Researcher: What is the target, and where does the binder sit?

Modeller: It is a homeobox-leucine zipper protein from flowering plants (Mesangiospermae), possibly just one domain. The site is a helical stretch mixing hydrophobic and charged side chains. All structures and binding effects here are computed, not measured.

Researcher: The target sequence is: MGEEGNGGEDELSDDGSQAGEKKRRLNMEQVKTLEKNFELGNKLEPERKMQLARALGLQPRQIAIWFQNRRARWKTKQLEKDYDLLKRQFEAIKADNDALQAQNQKLQGEESFM

The starting 64-residue minibinder is: ENIKTRFPKFVASAFRSLAGSRRDVQIIKRRIQRIVERIAAEDDDGDPNVEDMVRRSKKIFAAA

The predicted pose of the binder on its target:
Amino acid sequence: MGEEGNGGEDELSDDGSQAGEKKRRLNMEQVKTLEKNFELGNKLEPERKMQLARALGLQPRQIAIWFQNRRARWKTKQLEKDYDLLKRQFEAIKADNDALQAQNQKLQGEESFM
Amino acid sequence: ENIKTRFPKFVASAFRSLAGSRRDVQIIKRRIQRIVERIAAEDDDGDPNVEDMVRRSKKIFAAA
Repeated sequence: MGEEGNGGEDELSDDGSQAGEKKRRLNMEQVKTLEKNFELGNKLEPERKMQLARALGLQPRQIAIWFQNRRARWKTKQLEKDYDLLKRQFEAIKADNDALQAQNQKLQGEESFM
Repeated sequence: ENIKTRFPKFVASAFRSLAGSRRDVQIIKRRIQRIVERIAAEDDDGDPNVEDMVRRSKKIFAAA
């Protein structure tokens, strides 16, 4: 449905990753089913969306928002993994590069002296 | 601190700090670029935070 909300309304989806008292729309059984379907494919085709909405007694929009949020979380986790690996590699290479540059400056100074 | 803020700062530090033509330096710089390109290609939802992160990182690549 078209909506005129300008982003001032809270349309919260409980995807099982939130804690506390913000469980408003999804129970544990619905979340389990959504997680299983996400593992089969993290993109939501229209036919899968309608099938899940019917099976879970939810609106297709709720399915779409859940997948969007779950996919955003998945992308963030992948970025964190990439960051951690790259940071370790960067720090090792930087230490080696700094040591080599310091030795080059020392050798160039010795060459100039001779 | 949010990873979408930390990652562009890391890119800037890596490209500034790893000047030179060493093979391992070029490999990690290229790997960083490929990750940013993958993130841009996977942004089919048009997330403003992702688009901003990608934009900031690409400025650093262009200046390198």

Binder Arg31 touches target Leu86 and hydrogen-bonds to Gln89, while binder Glu42 has a backbone hydrogen bond with target Lys75. If Arg31 to Lys and Glu42 to Ala were the only differences, would binding remain the same?

Modeller: No, it is predicted to decrease. Ala42 keeps the backbone bond, but Lys31 merely rests against target Gln89. Losing arginine's contacts may contribute.

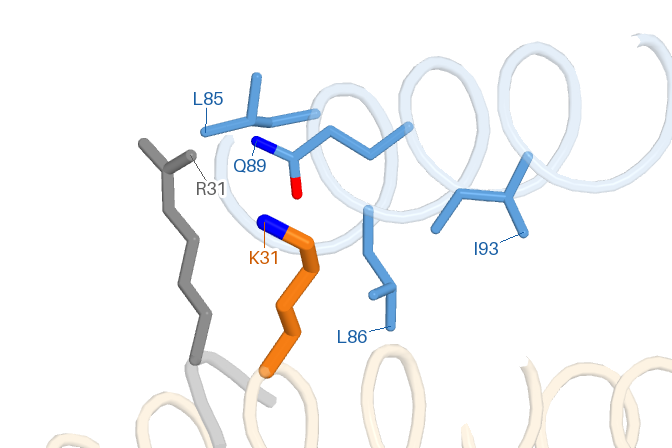
Arg31 to Lys near target Leu86 and Gln89, with the old side chain gray, the new orange and target residues blue. Each close-up shows one of several predicted models, with close polar atoms joined by dashes; only those that persist from model to model count as bonds in the text.

Researcher: Binder Ile3 lies against target Leu79, Glu80 and Tyr83, and binder Leu18 against target Phe90, Ile93 and Lys94. Judge the variant with Ile3 to Met and Leu18 to Val: does binding drop?

Modeller: Yes, predicted binding drops sharply, and no reliable pose emerges. Both replacements are hydrophobic, so shape probably matters too.

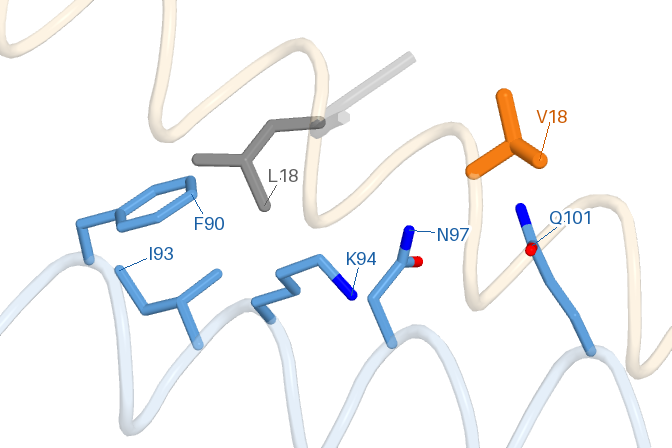
Leu18 to Val, laid onto the earlier pose, near target Phe90, Ile93 and Lys94.

Researcher: What would you expect from Leu18 to Met, beside target Phe90, with Arg31 to Leu, beside target Gln89?

Modeller: Probably much weaker binding; the binder cannot be placed with confidence. Methionine is more flexible than leucine, and leucine cannot replace arginine's hydrogen bond, so either could be responsible.

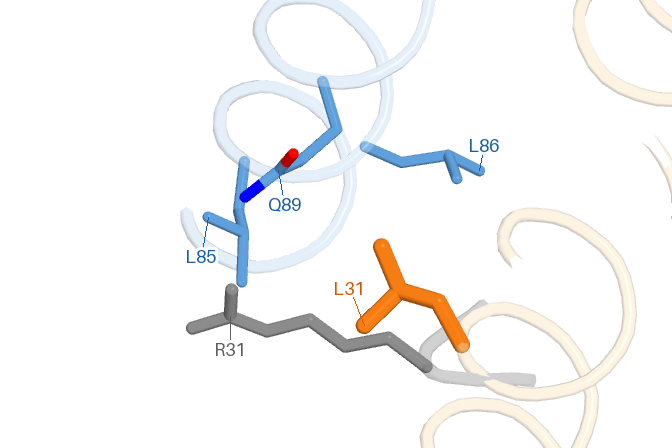
Arg31 to Leu near target Leu85, Leu86 and Gln89.

Researcher: Binder Ala14 touches target Phe90. After Ala14 to Leu, plus Glu42 to Trp by target Lys75, does the binder attach better?

Modeller: No, it is predicted to attach less well. Leu14 still meets target Phe90, and Trp42 adds packing against target Trp74 and Lys75. However, binder Leu18 loses target Lys94 and binder Arg31 loses target Leu86, suggesting that the added bulk shifts the fit.

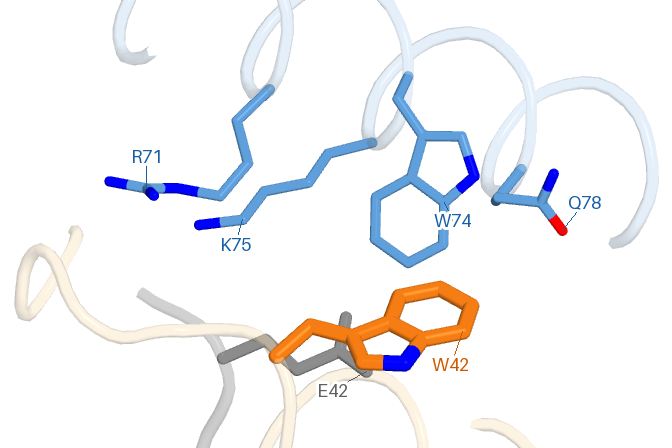
Glu42 to Trp near target Trp74 and Lys75.

Researcher: Binder Phe10 nestles among target Tyr83, Leu86, Lys87 and Phe90. Is Phe10 to Gln, with Leu18 to Gly further along that surface, likely to hurt the interaction?

Modeller: Yes, it likely hurts badly, leaving no dependable pose. Removing two large hydrophobic side chains presumably uncovers much of the patch around target Phe90.

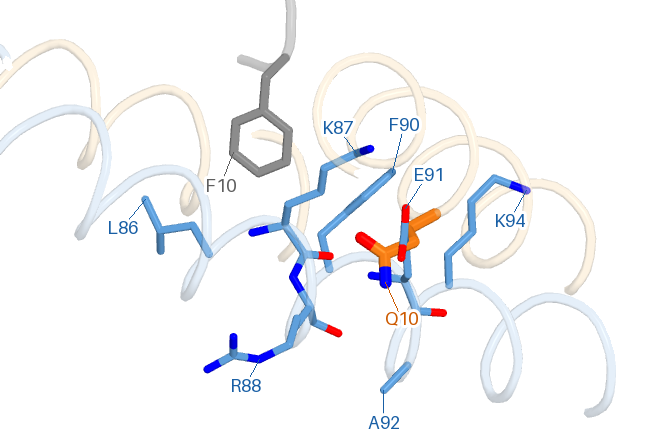
Phe10 to Gln, laid onto the earlier pose, near target Leu86, Lys87 and Phe90.

Researcher: Binder Met53 only grazes target Leu79. Would Met53 to Leu, with Leu18 to Phe at the target's Phe90 patch, compromise the hold?

Modeller: Yes, that is the prediction. Phe18 keeps leucine's partners and reaches target Asn97, but Leu53 makes no steady contact and binder Phe7 loses target Leu86. A gain at one end may cost packing elsewhere.

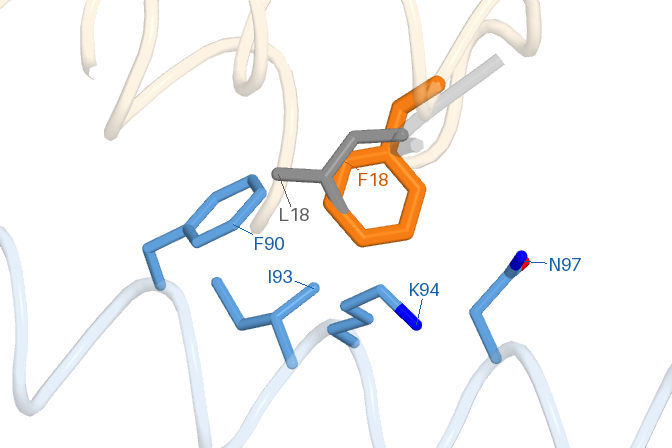
Leu18 to Phe near target Phe90, Ile93, Lys94 and Asn97.

Researcher: Binder Asp24 rests on target Ile93, and binder Asp43 brushes target Lys75. With only Asp24 to Gly and Asp43 to Asn, would binding remain the same?

Modeller: No, it is predicted to increase, making this the current lead. Neither new residue makes much contact, but binder Ile27 now meets target Ile93, and binder Asp45 forms a salt bridge with target Lys75. Removing a charge beside hydrophobic Ile93 may help, although binder Phe7 loses target Tyr83.

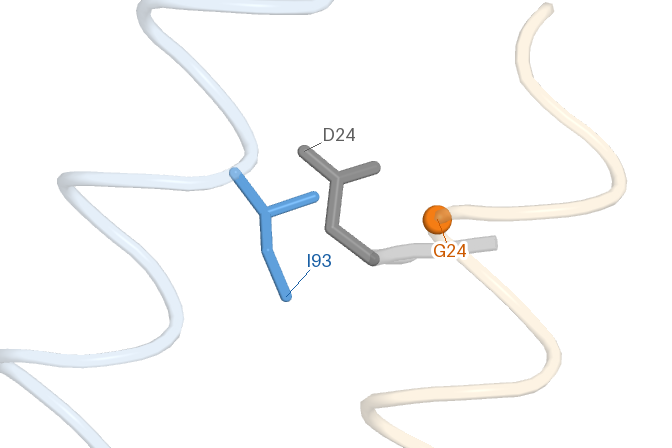
Asp24 to Gly near target Ile93, with the old binder laid onto the new pose.

Researcher: Binder Lys4 skims target Thr76 and Leu79, while binder Phe7 presses against target Leu79 and Leu86. Judge Lys4 to Ile with Phe7 to Leu: does binding drop?

Modeller: Yes, modelled binding drops steeply. Ile4 hardly reaches target Leu79, and Leu7 only grazes target Tyr83 and Leu86. Leucine probably cannot fill the space the ring occupies.

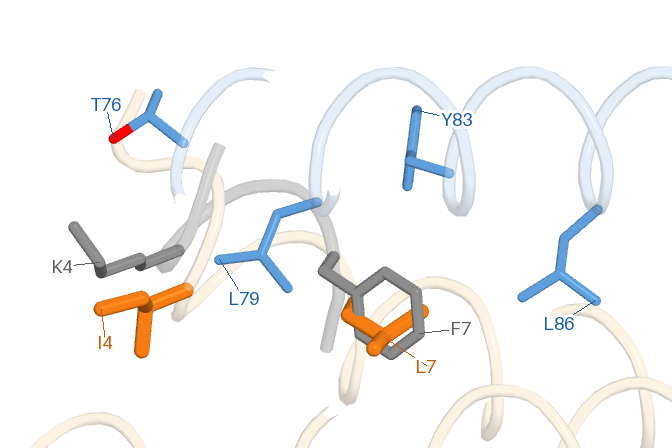
Phe7 to Leu and Lys4 to Ile near target Thr76, Leu79, Tyr83 and Leu86.

Researcher: Salt bridges join binder Arg38 to target Asp82, and binder Asp44 to target Arg71 and Lys75. What would you expect from Arg38 to Lys with Asp44 to Gln?

Modeller: Probably far weaker binding, with no trustworthy pose. Glutamine lacks the charge and lysine has less reach than arginine, so both sets of bridges may suffer.

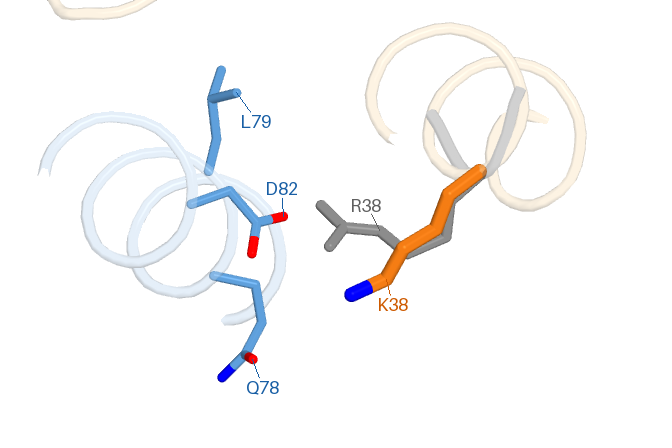
Arg38 to Lys near target Gln78, Leu79 and Asp82.

Researcher: Binder Ala14 and Leu18 share target Phe90. After Ala14 to Leu and Leu18 to Ile, does the binder attach better?

Modeller: No, it is predicted to attach far less well, and its placement is uncertain. Extra bulk and altered branching may disturb the fit around that ring.

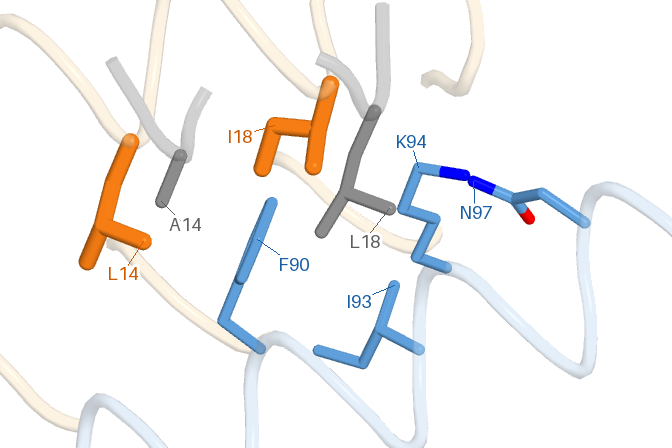
Leu18 to Ile and Ala14 to Leu near target Phe90, Ile93 and Lys94.

Researcher: Binder Ser17 contacts target Phe90 and Lys94, while binder Lys4 scarcely reaches target Thr76. Are Lys4 to Tyr and Ser17 to Thr likely to hurt?

Modeller: No, they are predicted to help, and both enter the current lead. Tyr4 lies against target Thr76 and Leu79 and hydrogen-bonds to Thr76's side chain and backbone, while Thr17 keeps serine's partners. Binder Phe7 regains target Tyr83, and the polar contacts around the loop rearrange. Tyrosine's ring and hydroxyl plausibly add an anchor, though its effect is not isolated.

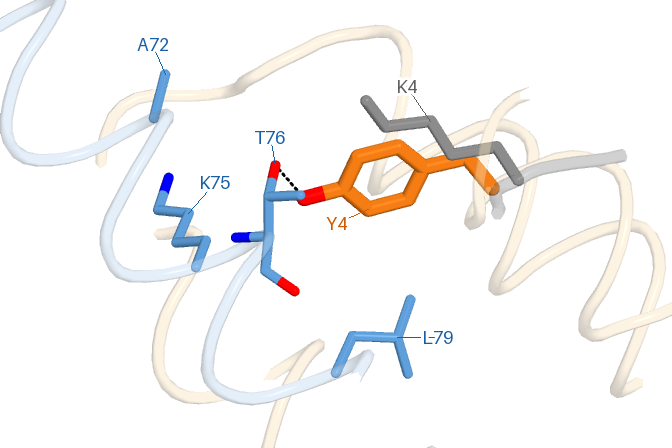
Lys4 to Tyr near target Thr76 and Leu79.

Researcher: Binder Leu18 and Ile28 both cover target Phe90 and Ile93, with Ile28 also on target Leu86. With only Leu18 to His and Ile28 to Asn, would binding remain the same?

Modeller: No, it is expected to decrease. His18 has no stable contact, and Asn28 retains only target Phe90. Polar side chains seem poorly suited to this oily patch.

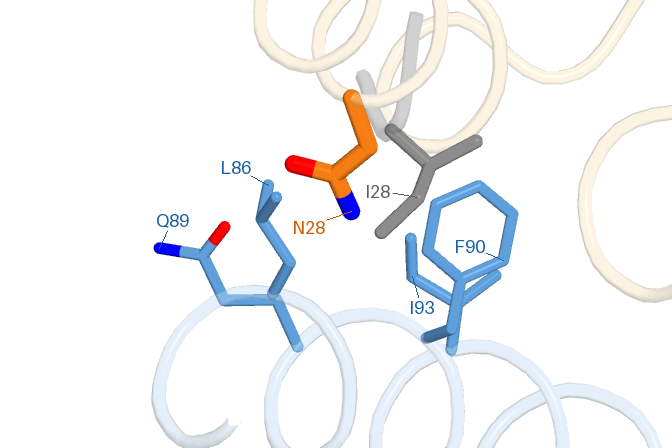
Ile28 to Asn near target Leu86, Phe90 and Ile93.

Researcher: Binder Ile32 touches target Leu86. Binder Glu42 now meets target Trp74 and has a backbone bond with Arg71. Judge Ile32 to Lys with Glu42 to Leu: does binding drop?

Modeller: Yes, computed binding falls greatly. Lys32 makes no lasting contact, Leu42 shifts to target Lys75, and binder Leu18 and Ile28 lose some packing. A charge beside target Leu86 may unsettle the hydrophobic interface.

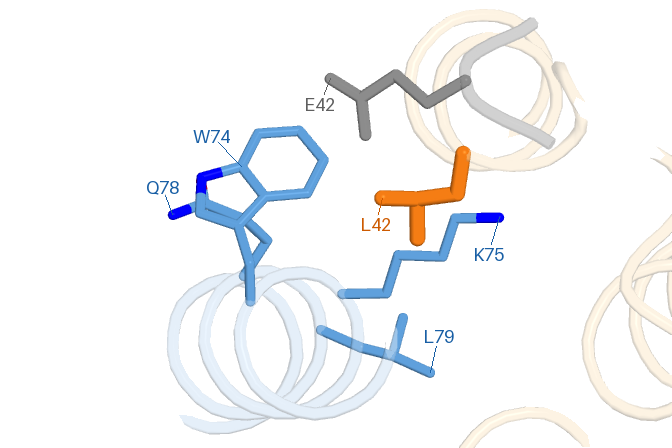
Glu42 to Leu near target Trp74 and Lys75.

Researcher: Binder Arg31 rests on target Gln89, and binder Ile32 on target Leu86. What would you expect from Arg31 to Gln with Ile32 to Ala?

Modeller: Stronger predicted binding, so this becomes the current lead. Both new residues only brush target Leu86, and Gln31 also skims target Gln89. The contacts do not explain the gain.

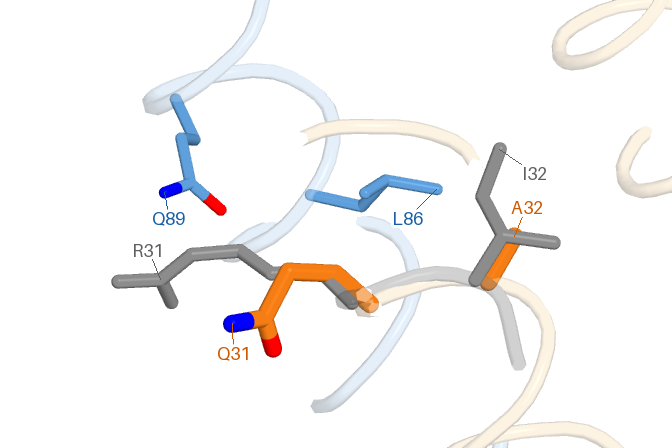
Arg31 to Gln and Ile32 to Ala near target Leu86 and Gln89.

Researcher: Binder Ile35 sits against target Asp82 and Leu86. After Ile35 to Asp, plus Glu42 to Trp beside target Trp74, does the binder attach better?

Modeller: No, it is predicted to attach less well. Trp42 spreads across the target's Phe38, Asn42, Trp74 and Lys75, but binder Asp35 loses target Leu86 and sits close to Asp82. Repulsion between the acids may outweigh the added packing.

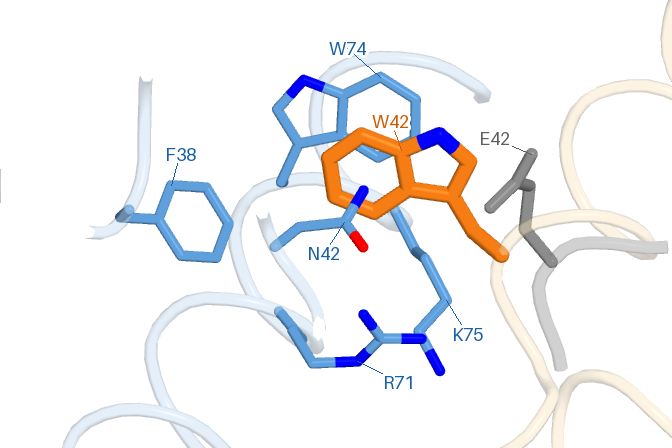
Glu42 to Trp near target Phe38, Asn42, Trp74 and Lys75.

Researcher: Binder Asp44 pairs with target Arg71, and binder Val50 grazes target Lys75. Would Asp44 to Trp with Val50 to Tyr compromise the hold?

Modeller: Yes, the modelled hold weakens. Trp44 leans on target Lys43 and Arg71, and Tyr50 touches target Lys75 and hydrogen-bonds to its backbone. These apparently fail to repay the lost salt bridge.

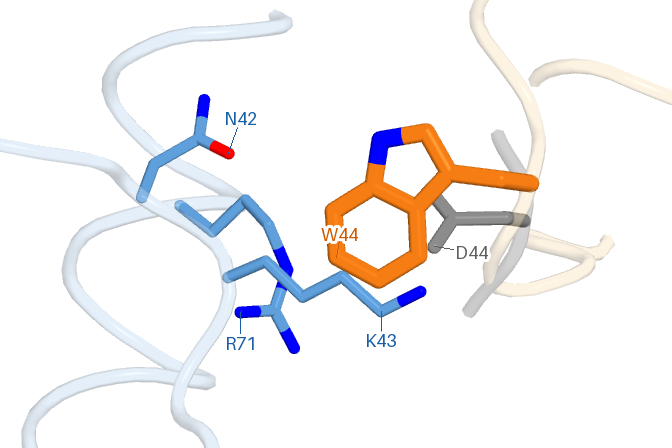
Asp44 to Trp near target Asn42, Lys43 and Arg71.

Researcher: Binder Gln31 skims target Leu86 and Gln89, and binder Ile39 meets target Leu79. With only Gln31 to Glu and Ile39 to Gln, would binding remain the same?

Modeller: Yes, it is predicted to stay about the same, so the current lead stands. Glu31 remains peripheral, while Gln39 keeps target Leu79 and hydrogen-bonds to the Lys75 backbone. Preserved packing may explain the tolerance.

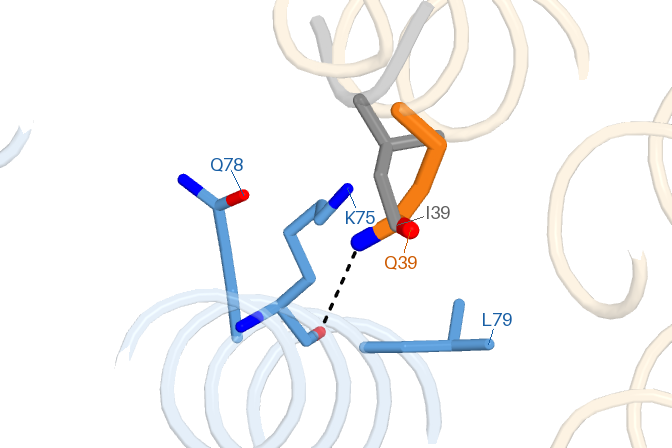
Ile39 to Gln near target Lys75, Gln78 and Leu79.

Researcher: Judge Ile35 to Val, at target Asp82 and Leu86, with Glu42 to Lys, at target Arg71 and Trp74: does binding drop?

Modeller: No, predicted binding holds roughly steady, and neither mutation is kept. Val35 retains only target Asp82. Lys42 keeps the backbone bond and lies along target Trp74, Lys75 and Gln78, suggesting that this position need not be acidic.

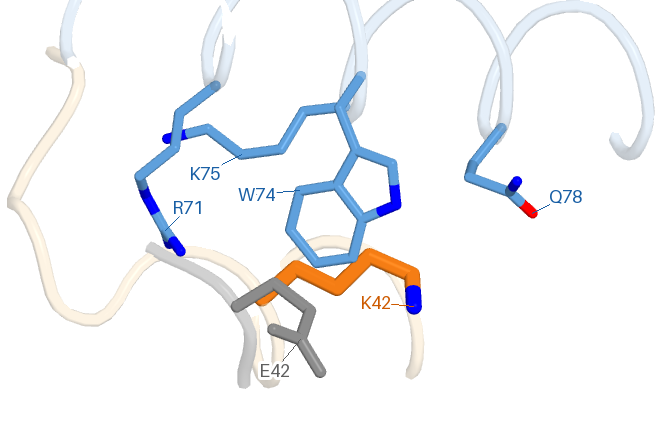
Glu42 to Lys near target Arg71, Trp74, Lys75 and Gln78.

Researcher: Which variant ranks best overall?

Modeller: The one carrying Lys4 to Tyr, Ser17 to Thr, Asp24 to Gly, Arg31 to Gln, Ile32 to Ala and Asp43 to Asn. Its predicted binding is far better than the starting design's, with a confidently modelled interface.

Its sequence is: ENIYTRFPKFVASAFRTLAGSRRGVQIIKRQAQRIVERIAAENDDGDPNVEDMVRRSKKIFAAA

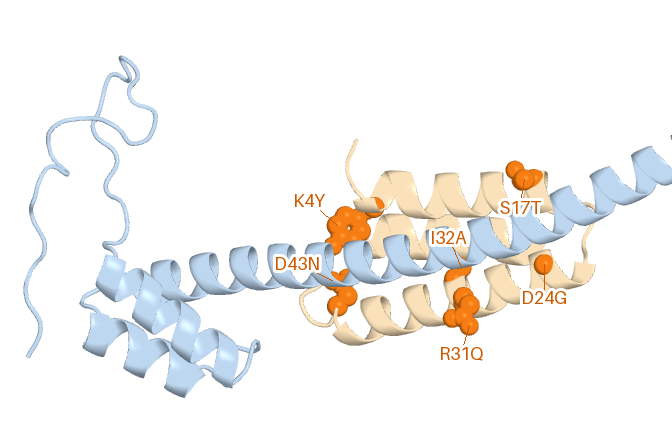
The final complex, with the target pale blue, the binder pale orange and side chains that differ from the start as orange spheres.

Researcher: What does this target want from a binder?

Modeller: The predictions favor closely fitted hydrophobic cover for target Leu79, Tyr83, Leu86, Phe90 and Ile93. The binder's first helix supplies Ile3, aromatic Phe7 and Phe10, small Ala14, Thr17 and Leu18. Its second adds Ile27, Ile28, Ile35 and Ile39, with Val35 or Gln39 tolerated.

They also favor polar anchors: binder Tyr4 at target Thr76, binder Arg38 opposite target Asp82, and the binder's Asn43, Asp44 and Asp45 loop facing target Arg71 and Lys75.

Since mutations come in pairs, individual blame is uncertain, but every variant replacing binder Leu18 or Asp44 ranks lower. The predictions also discourage shrinking the binder's interface phenylalanines, enlarging Ala14, or introducing Asn28, Lys32 or Asp35 along the hydrophobic stripe. Extra contacts from a bulky side chain do not by themselves mean better predicted binding.